The target is a transcriptional regulator from Hafnia alvei, or possibly a single domain of it.

Target sequence: MDLKTYLKSNRITQQQFADIVGCSQSSISSVIKGKSKFGPETAVEVAAATNYEVTPHELRPTIFIRPTDGIPEEHQNTTKEN

The site is largely helical. Hydrophobic residues such as Ile12, Phe17, Ile20 and Ala49 lie among polar and acidic ones, including Asn10, Asp19, Glu45 and Glu53. The binder is an antibody Fv.

Starting design: VH: QVQLQESGPGLVKPSETLSLTCTVSGGSDSGRPVAWGWIRQPPGKGLEWIGSIFKSGSPTYNPSLKSRVTISVDTSKNQFSLKMNSMTAADTAVYYCARGRVYIAKGSGGFITFAAAYWGQGTLVTVSS VL: QSALTQPPSVSGAPGQRVAISCTGSSANDGAVFYVHWYQQLPRTAPKLLIYGNKLRASGVPDRFSGSQSGTSASLVITGLQPEDEADYFCQSLDSSLGAQVFGTGTKVTVL

Co-folded model of the target and the binder:
Amino acid sequence: MDLKTYLKSNRITQQQFADIVGCSQSSISSVIKGKSKFGPETAVEVAAATNYEVTPHELRPTIFIRPTDGIPEEHQNTTKEN
Amino acid sequence: QVQLQESGPGLVKPSETLSLTCTVSGGSDSGRPVAWGWIRQPPGKGLEWIGSIFKSGSPTYNPSLKSRVTISVDTSKNQFSLKMNSMTAADTAVYYCARGRVYIAKGSGGFITFAAAYWGQGTLVTVSS
Amino acid sequence: QSALTQPPSVSGAPGQRVAISCTGSSANDGAVFYVHWYQQLPRTAPKLLIYGNKLRASGVPDRFSGSQSGTSASLVITGLQPEDEADYFCQSLDSSLGAQVFGTGTKVTVL
């Protein structure tokens, strides 16, 4: 799912999520609004914080081309596609 | 190979402040957010979470200890610290620092749990005159 | 309201199966979610066994398994070995407090 939907459905504020992943709230806001993109390392960290409900592929499809790219092998058996 | 080492005094007088530092060395957990935590264990008893801190410097505390606990991080030194005021004999315990992977508790409004994959050896702190 | 409830002890003979429960205080407000399990050998730091309910930490044998449902979680040890004699702690979030909580601990004895 996209990051905006993930945060809304889990009742997580952008500031709370920023604290967890170690970036600024303005960076998260900018990415959600489509004004910027996470770098590849940050995209993997964001995805990991969501337990891969938001995947690196969904955050950066031009870098993580396949749906499981950037997901550790031990987490691929627990990843849900939908 | 992440390694953690607690440092600080092993003996604290009643009513005084405990000050411990944890030094983190070695590589990081690639691709996953981490938190640093303090956990204590009174002799012969169970584990008690004291508090945790993110890289941002944002702490969370055990509500039963919050009034007398401060956790801080110095990322330039790869260190984080614990200060606990007003020590009593009931605070005698082995104090562990730990580092763990962060997991968002789904549906909790942004609360987290962390899996402490790396622990220090622990340091016994005795509160005695 | 602060600790997860575990049985104080369980025992089994070598090769047997033991199960350790970890129970929250109430169904909705004390739900156990992303339960982690630790093994603590005498006079050592705890060691992570299971994280995220069921994922084994690096180097943990597959005879250790975890599961979670509602306000309860379980650690199962199959093919019990003498080296499994230790204290075991669960850990989760108390969502009503926003705090990390450990279980009361279970001593596993190998007969």

Binder residues carry the prefix H: (heavy chain) or L: (light chain), and unprefixed residues belong to the target. Numbering is sequential along each chain. All structures and binding effects here are computed, not measured. Each step edits the current lead, the best design so far, and is compared with it.

## Step 1: L:L93F

L:L93F in the binder produces tighter predicted binding and becomes the current lead. Neither leucine nor phenylalanine at this CDR-L3 position keeps in contact with the target. H:Ser58 gains a hydrogen bond to Asp19, so any benefit is probably indirect.

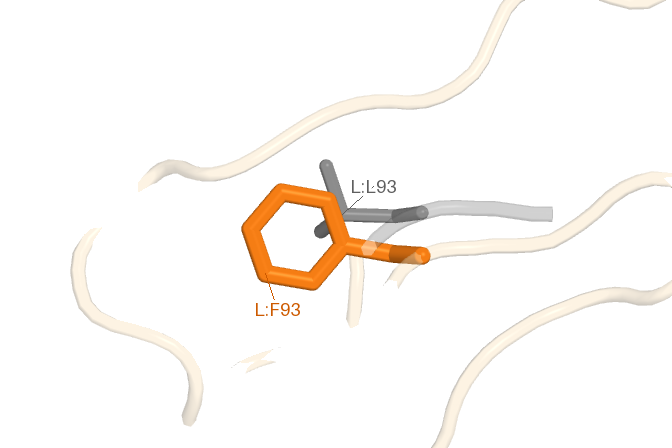
L:L93F, with no target residue near enough to draw; close-ups show old side chains gray, new ones orange and target residues blue. These views use one predicted model apiece and draw its polar contacts as dashes; the text goes by what most predictions agree on, which may be fewer bonds.

## Step 2: H:S108R

H:S108R modifies CDR-H3, and predicted affinity falls sharply. Serine grazes Asn10 and Arg11, while arginine finds no lasting partner. H:Gly107 and H:Gly109 lose backbone hydrogen bonds to Asn10, though H:Gly110 gains one, suggesting that the loop shifts unfavorably in this background.

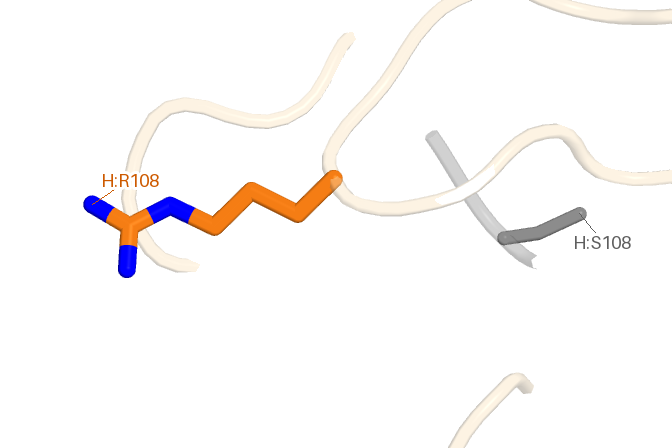
H:S108R, with the old binder overlaid on the new pose and no target residue in range.

## Step 3: H:F54Y

According to the structural model, H:F54Y greatly decreases binding. Phenylalanine in CDR-H2 rests against Asp19 and Ile20, but tyrosine keeps only Asp19, and CDR-H3 loses hydrogen bonds to Asn10 and Gln16. With these neighbors, the added hydroxyl may displace the ring.

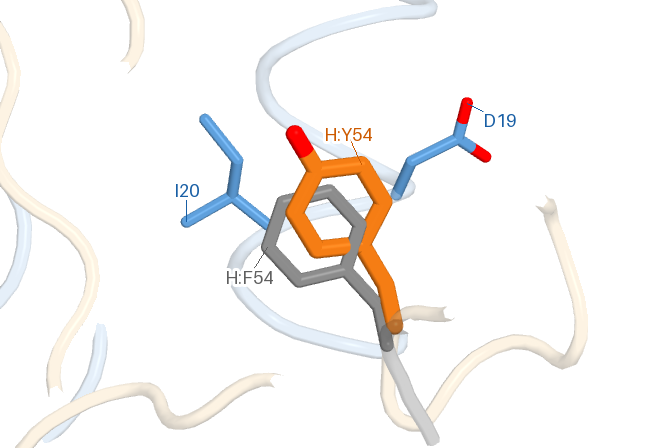
H:F54Y beside Asp19 and Ile20.

## Step 4: H:S58D, H:G109L, H:G110P

The modelled interface after H:S58D, H:G109L and H:G110P is plausibly far less stable. No reliable pose emerges. Aspartate replaces a serine bonded to Asp19, inviting charge repulsion, while leucine and proline restrict a flexible glycine stretch beside Asn10 and Gln16. Any of these could be responsible.

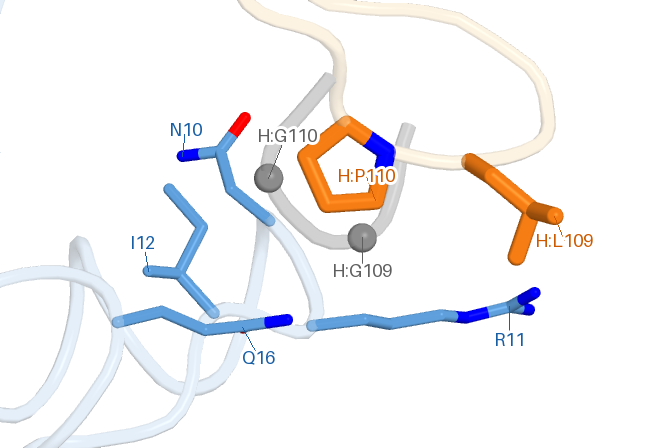
H:G110P and H:G109L near Asn10, Arg11, Ile12 and Gln16.

## Step 5: H:K106P

The predicted affinity of the H:K106P variant comes out far behind the current lead's. Lysine in CDR-H3 forms a salt bridge with Glu53, whereas proline only brushes Asn10. Losing the charge pair and stiffening the backbone probably both matter.

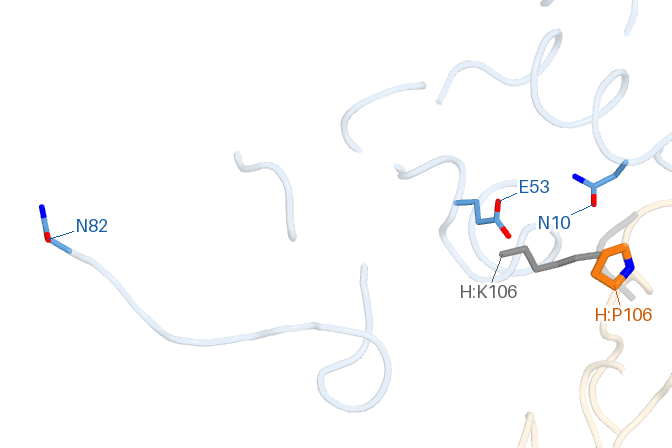
H:K106P with Asn10, Glu53 and Asn82.

## Step 6: H:G31M, H:Y103W, H:K106R, L:N53Y

Together, H:G31M, H:Y103W, H:K106R and L:N53Y produce roughly equivalent predicted binding, so the lead stays. Arginine preserves the Glu53 salt bridge, consistent with a preference for positive charge there. Tryptophan settles against Asn51, which the old tyrosine only grazed, but L:Tyr34 lets go of that residue. H:Met31 and L:Tyr53 make no persistent contact.

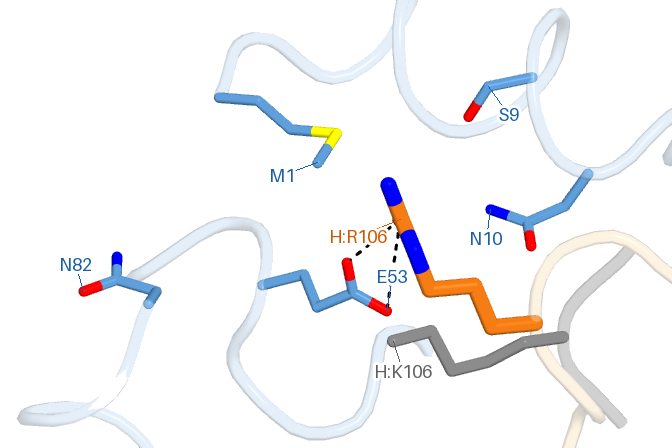
H:K106R among Met1, Ser9, Asn10, Glu53 and Asn82.

## Step 7: H:D29R, H:I104W, H:G107S, H:S108D

With H:D29R, H:I104W, H:G107S and H:S108D, predicted affinity falls steeply. The model cannot place the binder with confidence. H:Ile104 had nestled against Phe17, Ile20 and Ala49, where tryptophan may be too large. However, the edits also replace a glycine bonded to Asn10 and Arg11 and alter charge, so the cause is unresolved.

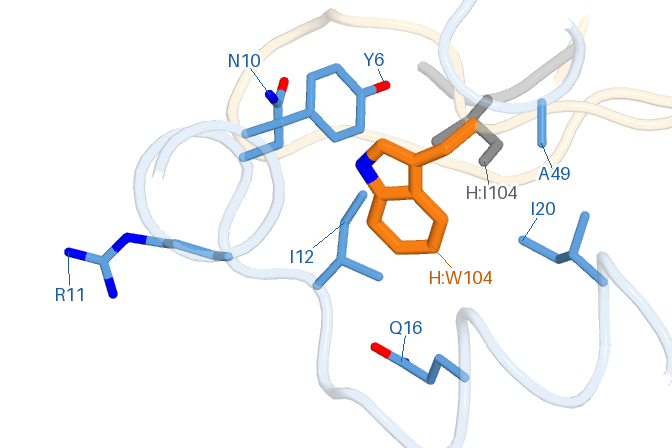
H:I104W amid Tyr6, Asn10, Arg11, Ile12, Gln16, Ile20 and Ala49.

## Step 8: H:R32Q, H:S56K, H:S108P

In the model, H:R32Q, H:S56K and H:S108P greatly decrease binding. Again the pose is uncertain. The old CDR-H1 arginine hydrogen-bonds to Asn51 and the Ala48 backbone, and H:Ser56 to the Asp19 backbone. Shorter glutamine and longer lysine may miss those partners, while proline constrains CDR-H3.

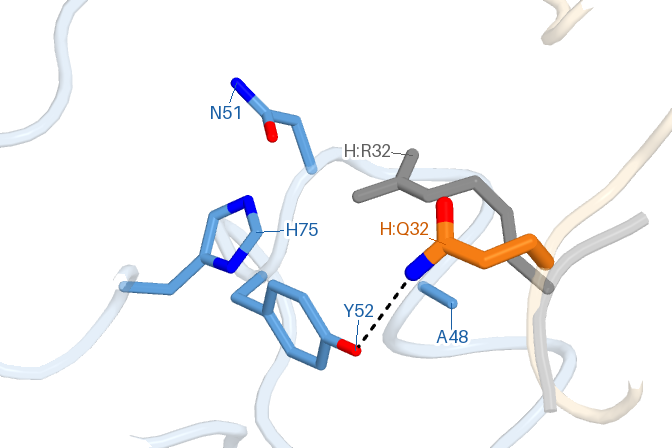
H:R32Q near Ala48, Asn51, Tyr52 and His75.

## Step 9: H:R101G, H:S108P, H:G109S, L:V32G

After H:R101G, H:S108P, H:G109S and L:V32G, the predicted interface is plausibly less stable. The proline's backbone bonds to Arg11, but H:Ser109 lacks glycine's hydrogen bonds to Asn10 and Gln16. H:Arg101 and L:Val32 had no regular target partners, though glycines there could loosen their loops. No single edit can be blamed.

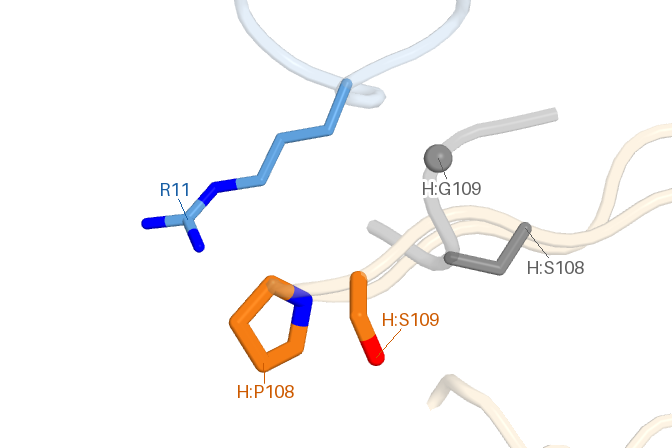
H:G109S and H:S108P beside Arg11, with the old binder overlaid on the new pose.

## Step 10: H:R32S

The H:R32S variant comes out far behind in predicted affinity. Serine only skims Ala48, giving up arginine's packing there and its hydrogen bonds to Ala48 and Asn51. In this lead, the long side chain appears to supply a grip that nothing replaces.

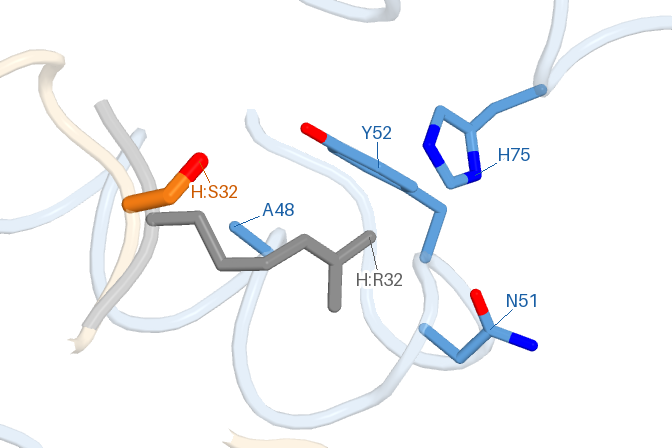
H:R32S with Ala48, Asn51, Tyr52 and His75.

## Step 11: L:Y34F

L:Y34F produces looser predicted binding. The CDR-L1 tyrosine lies against Asn51 and hydrogen-bonds to it, while phenylalanine holds no contact. Since only the hydroxyl is removed, that group probably helps position the ring.

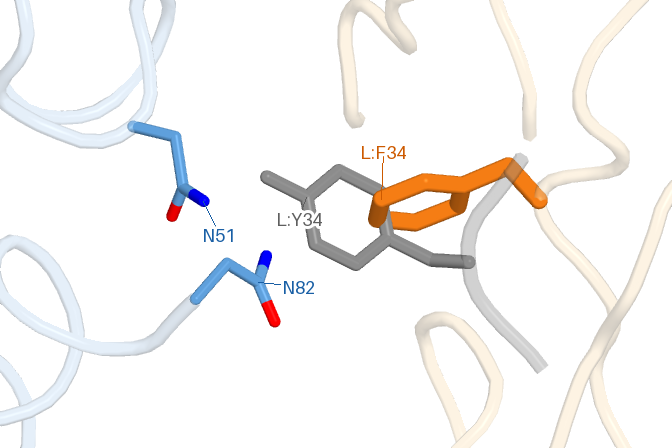
L:Y34F near Asn51 and Asn82.

## Step 12: H:I104P

Through H:I104P, the binder's predicted affinity drops sharply. No dependable pose remains. Proline lacks isoleucine's reach toward Phe17, Ile20 and Ala49, and it restricts the backbone. This suggests that H:Ile104 is a hydrophobic anchor whose shape matters.

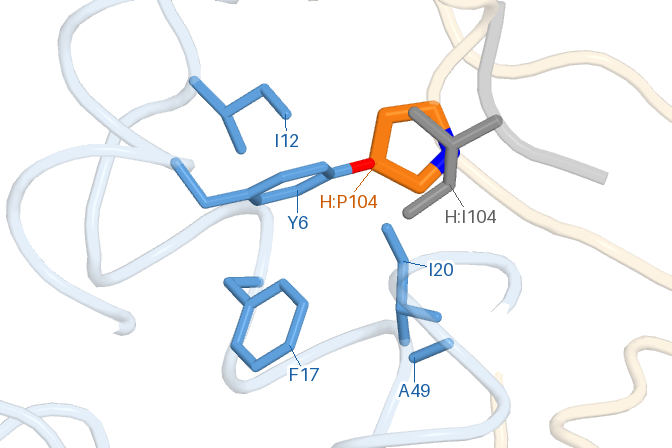
H:I104P among Tyr6, Ile12, Phe17, Ile20 and Ala49.

## Step 13: H:R32Y, H:F54S, L:L55I

According to the model, H:R32Y, H:F54S and L:L55I decrease binding. H:Tyr32 leans on Ala48 and His75 without arginine's hydrogen bonds, and little H:Ser54 no longer reaches Ile20. L:Ile55 keeps leucine's contacts with Glu74 and His75, making the heavy-chain edits the likelier causes.

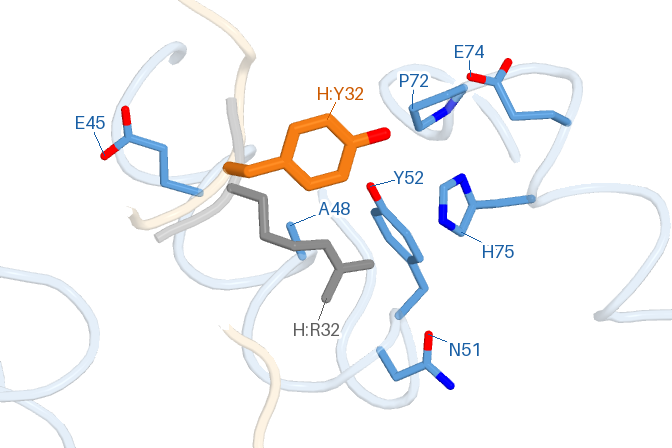
H:R32Y with Glu45, Ala48, Asn51, Tyr52, Pro72, Glu74 and His75.

## Step 14: H:F54L

The modelled interface after H:F54L is plausibly as stable as before, and the edit is not kept. Leucine covers Asp19 and Ile20 as phenylalanine does, although H:Ser58 loses its bond to Asp19. Hydrophobic bulk seems sufficient here, without an aromatic ring.

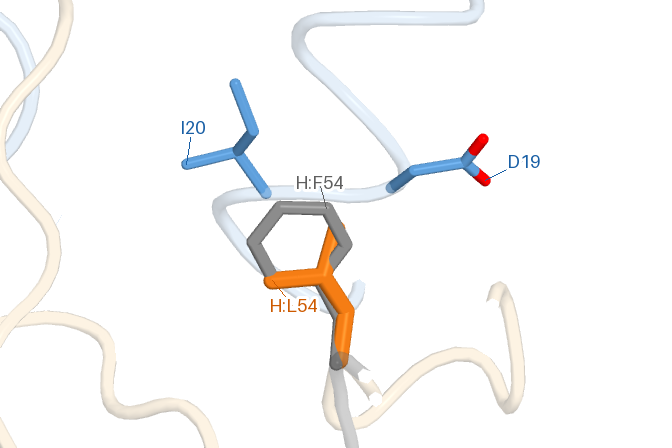
H:F54L against Asp19 and Ile20.

## Step 15: H:G31T, H:G107D, H:S108R

The variant with H:G31T, H:G107D and H:S108R comes out behind in predicted affinity. Threonine adds packing against Val44, but neither charged residue engages the target. The backbone bonds from H:Gly107 and H:Gly109 disappear, which may outweigh the new contact.

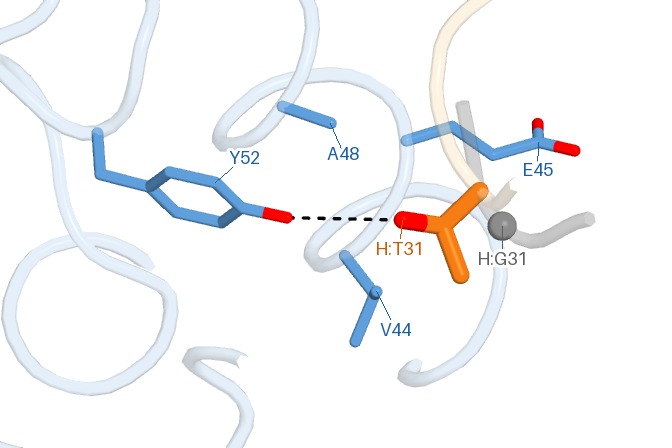
H:G31T near Val44, Glu45, Ala48 and Tyr52.

## Step 16: H:R32S, H:F54Y, H:T60D, H:Y103W

Combining H:R32S, H:F54Y, H:T60D and H:Y103W produces tighter predicted binding, and all are carried forward. H:Ser32 and H:Tyr54 touch the target only lightly, and H:Asp60 has no stable contact. H:Trp103, however, packs against Ala49 and Asn51, while H:Ile104 gains a backbone hydrogen bond with Ala49.

H:R32S and H:F54Y were each strongly unfavorable alone, so context matters. The broad tryptophan ring may take over the region arginine vacates, but no variant isolates its contribution.

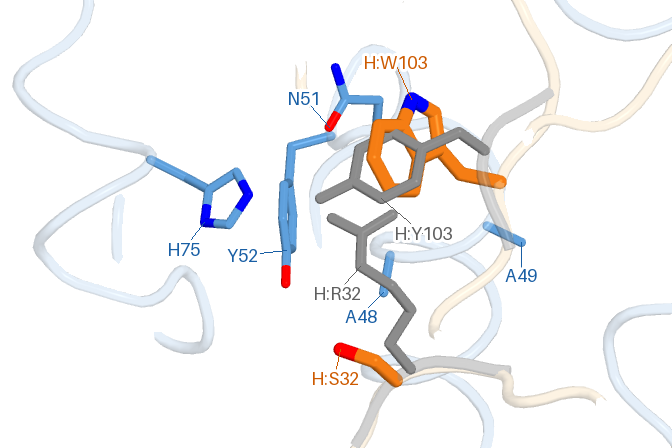
H:R32S and H:Y103W with Ala48, Ala49, Asn51, Tyr52 and His75.

## Step 17: H:S108R, L:D29T, L:L55N

With H:S108R, L:D29T and L:L55N, predicted affinity rises, giving a new current lead. H:Arg108 and L:Thr29 have no lasting target partners, and L:Asn55 in CDR-L2 trades leucine's packing on Glu74 and His75 for a glancing contact with Lys80.

The gain may arise elsewhere: H:Arg101 now hydrogen-bonds to Asn51 and the Ala48 backbone, the former partners of H:Arg32. Which edit permits this is unclear, especially as H:S108R alone fared poorly in the earlier lead.

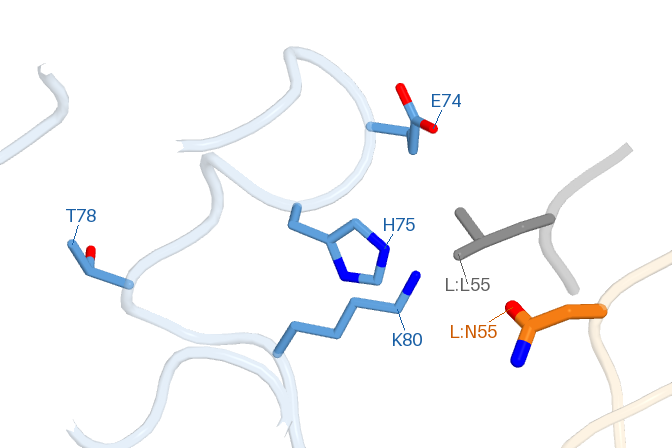
L:L55N near Glu74, His75, Thr78 and Lys80.

## Step 18: L:V32L

According to the structural model, L:V32L greatly decreases binding. Neither CDR-L1 side chain holds a target contact. Yet H:Arg101 loses Asn51, H:Tyr54 loses Ile20, and H:Ser56 loses its bond to the Asp19 backbone. The larger leucine may disturb how the loops fit together.

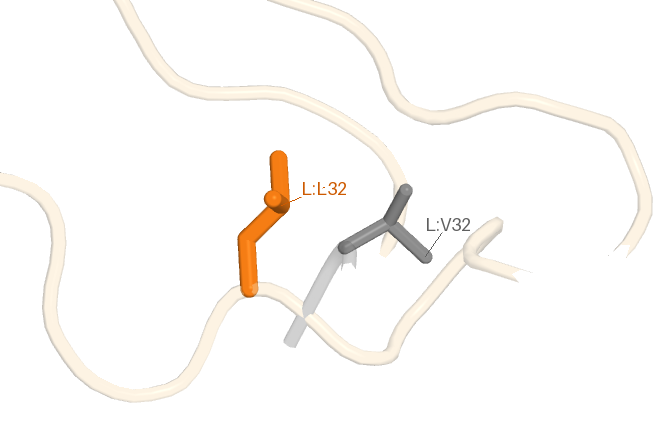
L:V32L, with no target residue close enough to show.

## What the target wants

The best design is the step 17 lead, with a confidently modelled interface and far better predicted binding than the start. It carries H:R32S, H:F54Y, H:T60D, H:Y103W, H:S108R, L:D29T, L:L55N and L:L93F.

Final design: VH: QVQLQESGPGLVKPSETLSLTCTVSGGSDSGSPVAWGWIRQPPGKGLEWIGSIYKSGSPDYNPSLKSRVTISVDTSKNQFSLKMNSMTAADTAVYYCARGRVWIAKGRGGFITFAAAYWGQGTLVTVSS VL: QSALTQPPSVSGAPGQRVAISCTGSSANTGAVFYVHWYQQLPRTAPKLLIYGNKNRASGVPDRFSGSQSGTSASLVITGLQPEDEADYFCQSFDSSLGAQVFGTGTKVTVL

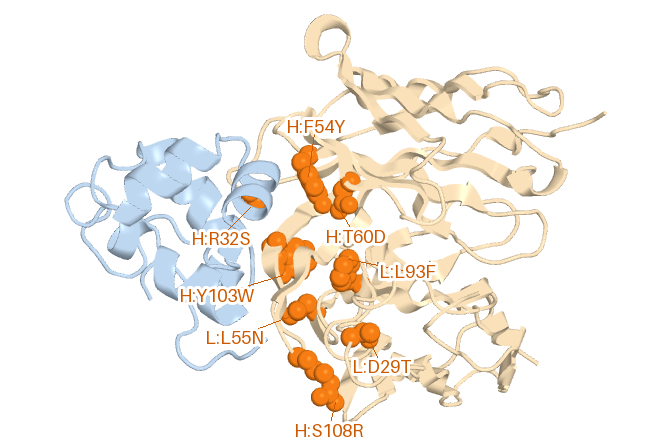
The final complex, with the target pale blue, the binder pale orange and side chains changed from the start as orange spheres.

The predictions favor a hydrophobic center, with H:Ile104 against Tyr6, Ile12, Phe17 and Ile20, supported by H:Val102 and H:Ile112 on Ile20. Position H:54 suits a bulky, largely nonpolar side chain over Asp19 and Ile20, though tyrosine depends on context. H:Pro33 covers Ala48 and Ala49, and the large ring of H:Trp103 covers Ala49 and Asn51.

Around that center, they favor positive charges, H:Lys106 facing Glu53 and H:Lys55 facing Glu45, and small hydroxyls, H:Ser56 and H:Ser58, at Asp19. An arginine reaches Ala48 and Asn51, from H:32 earlier and H:101 in the final design. Glycines at H:107, H:109 and H:110 appear to help the loop backbone meet Asn10.

The predictions argue against proline at H:104 or H:106, replacing those glycines, removing the hydroxyl of L:Tyr34 and enlarging L:Val32. They also favor judging edits in combination, since a side chain that costs predicted affinity alone can belong to a better design when other positions change with it.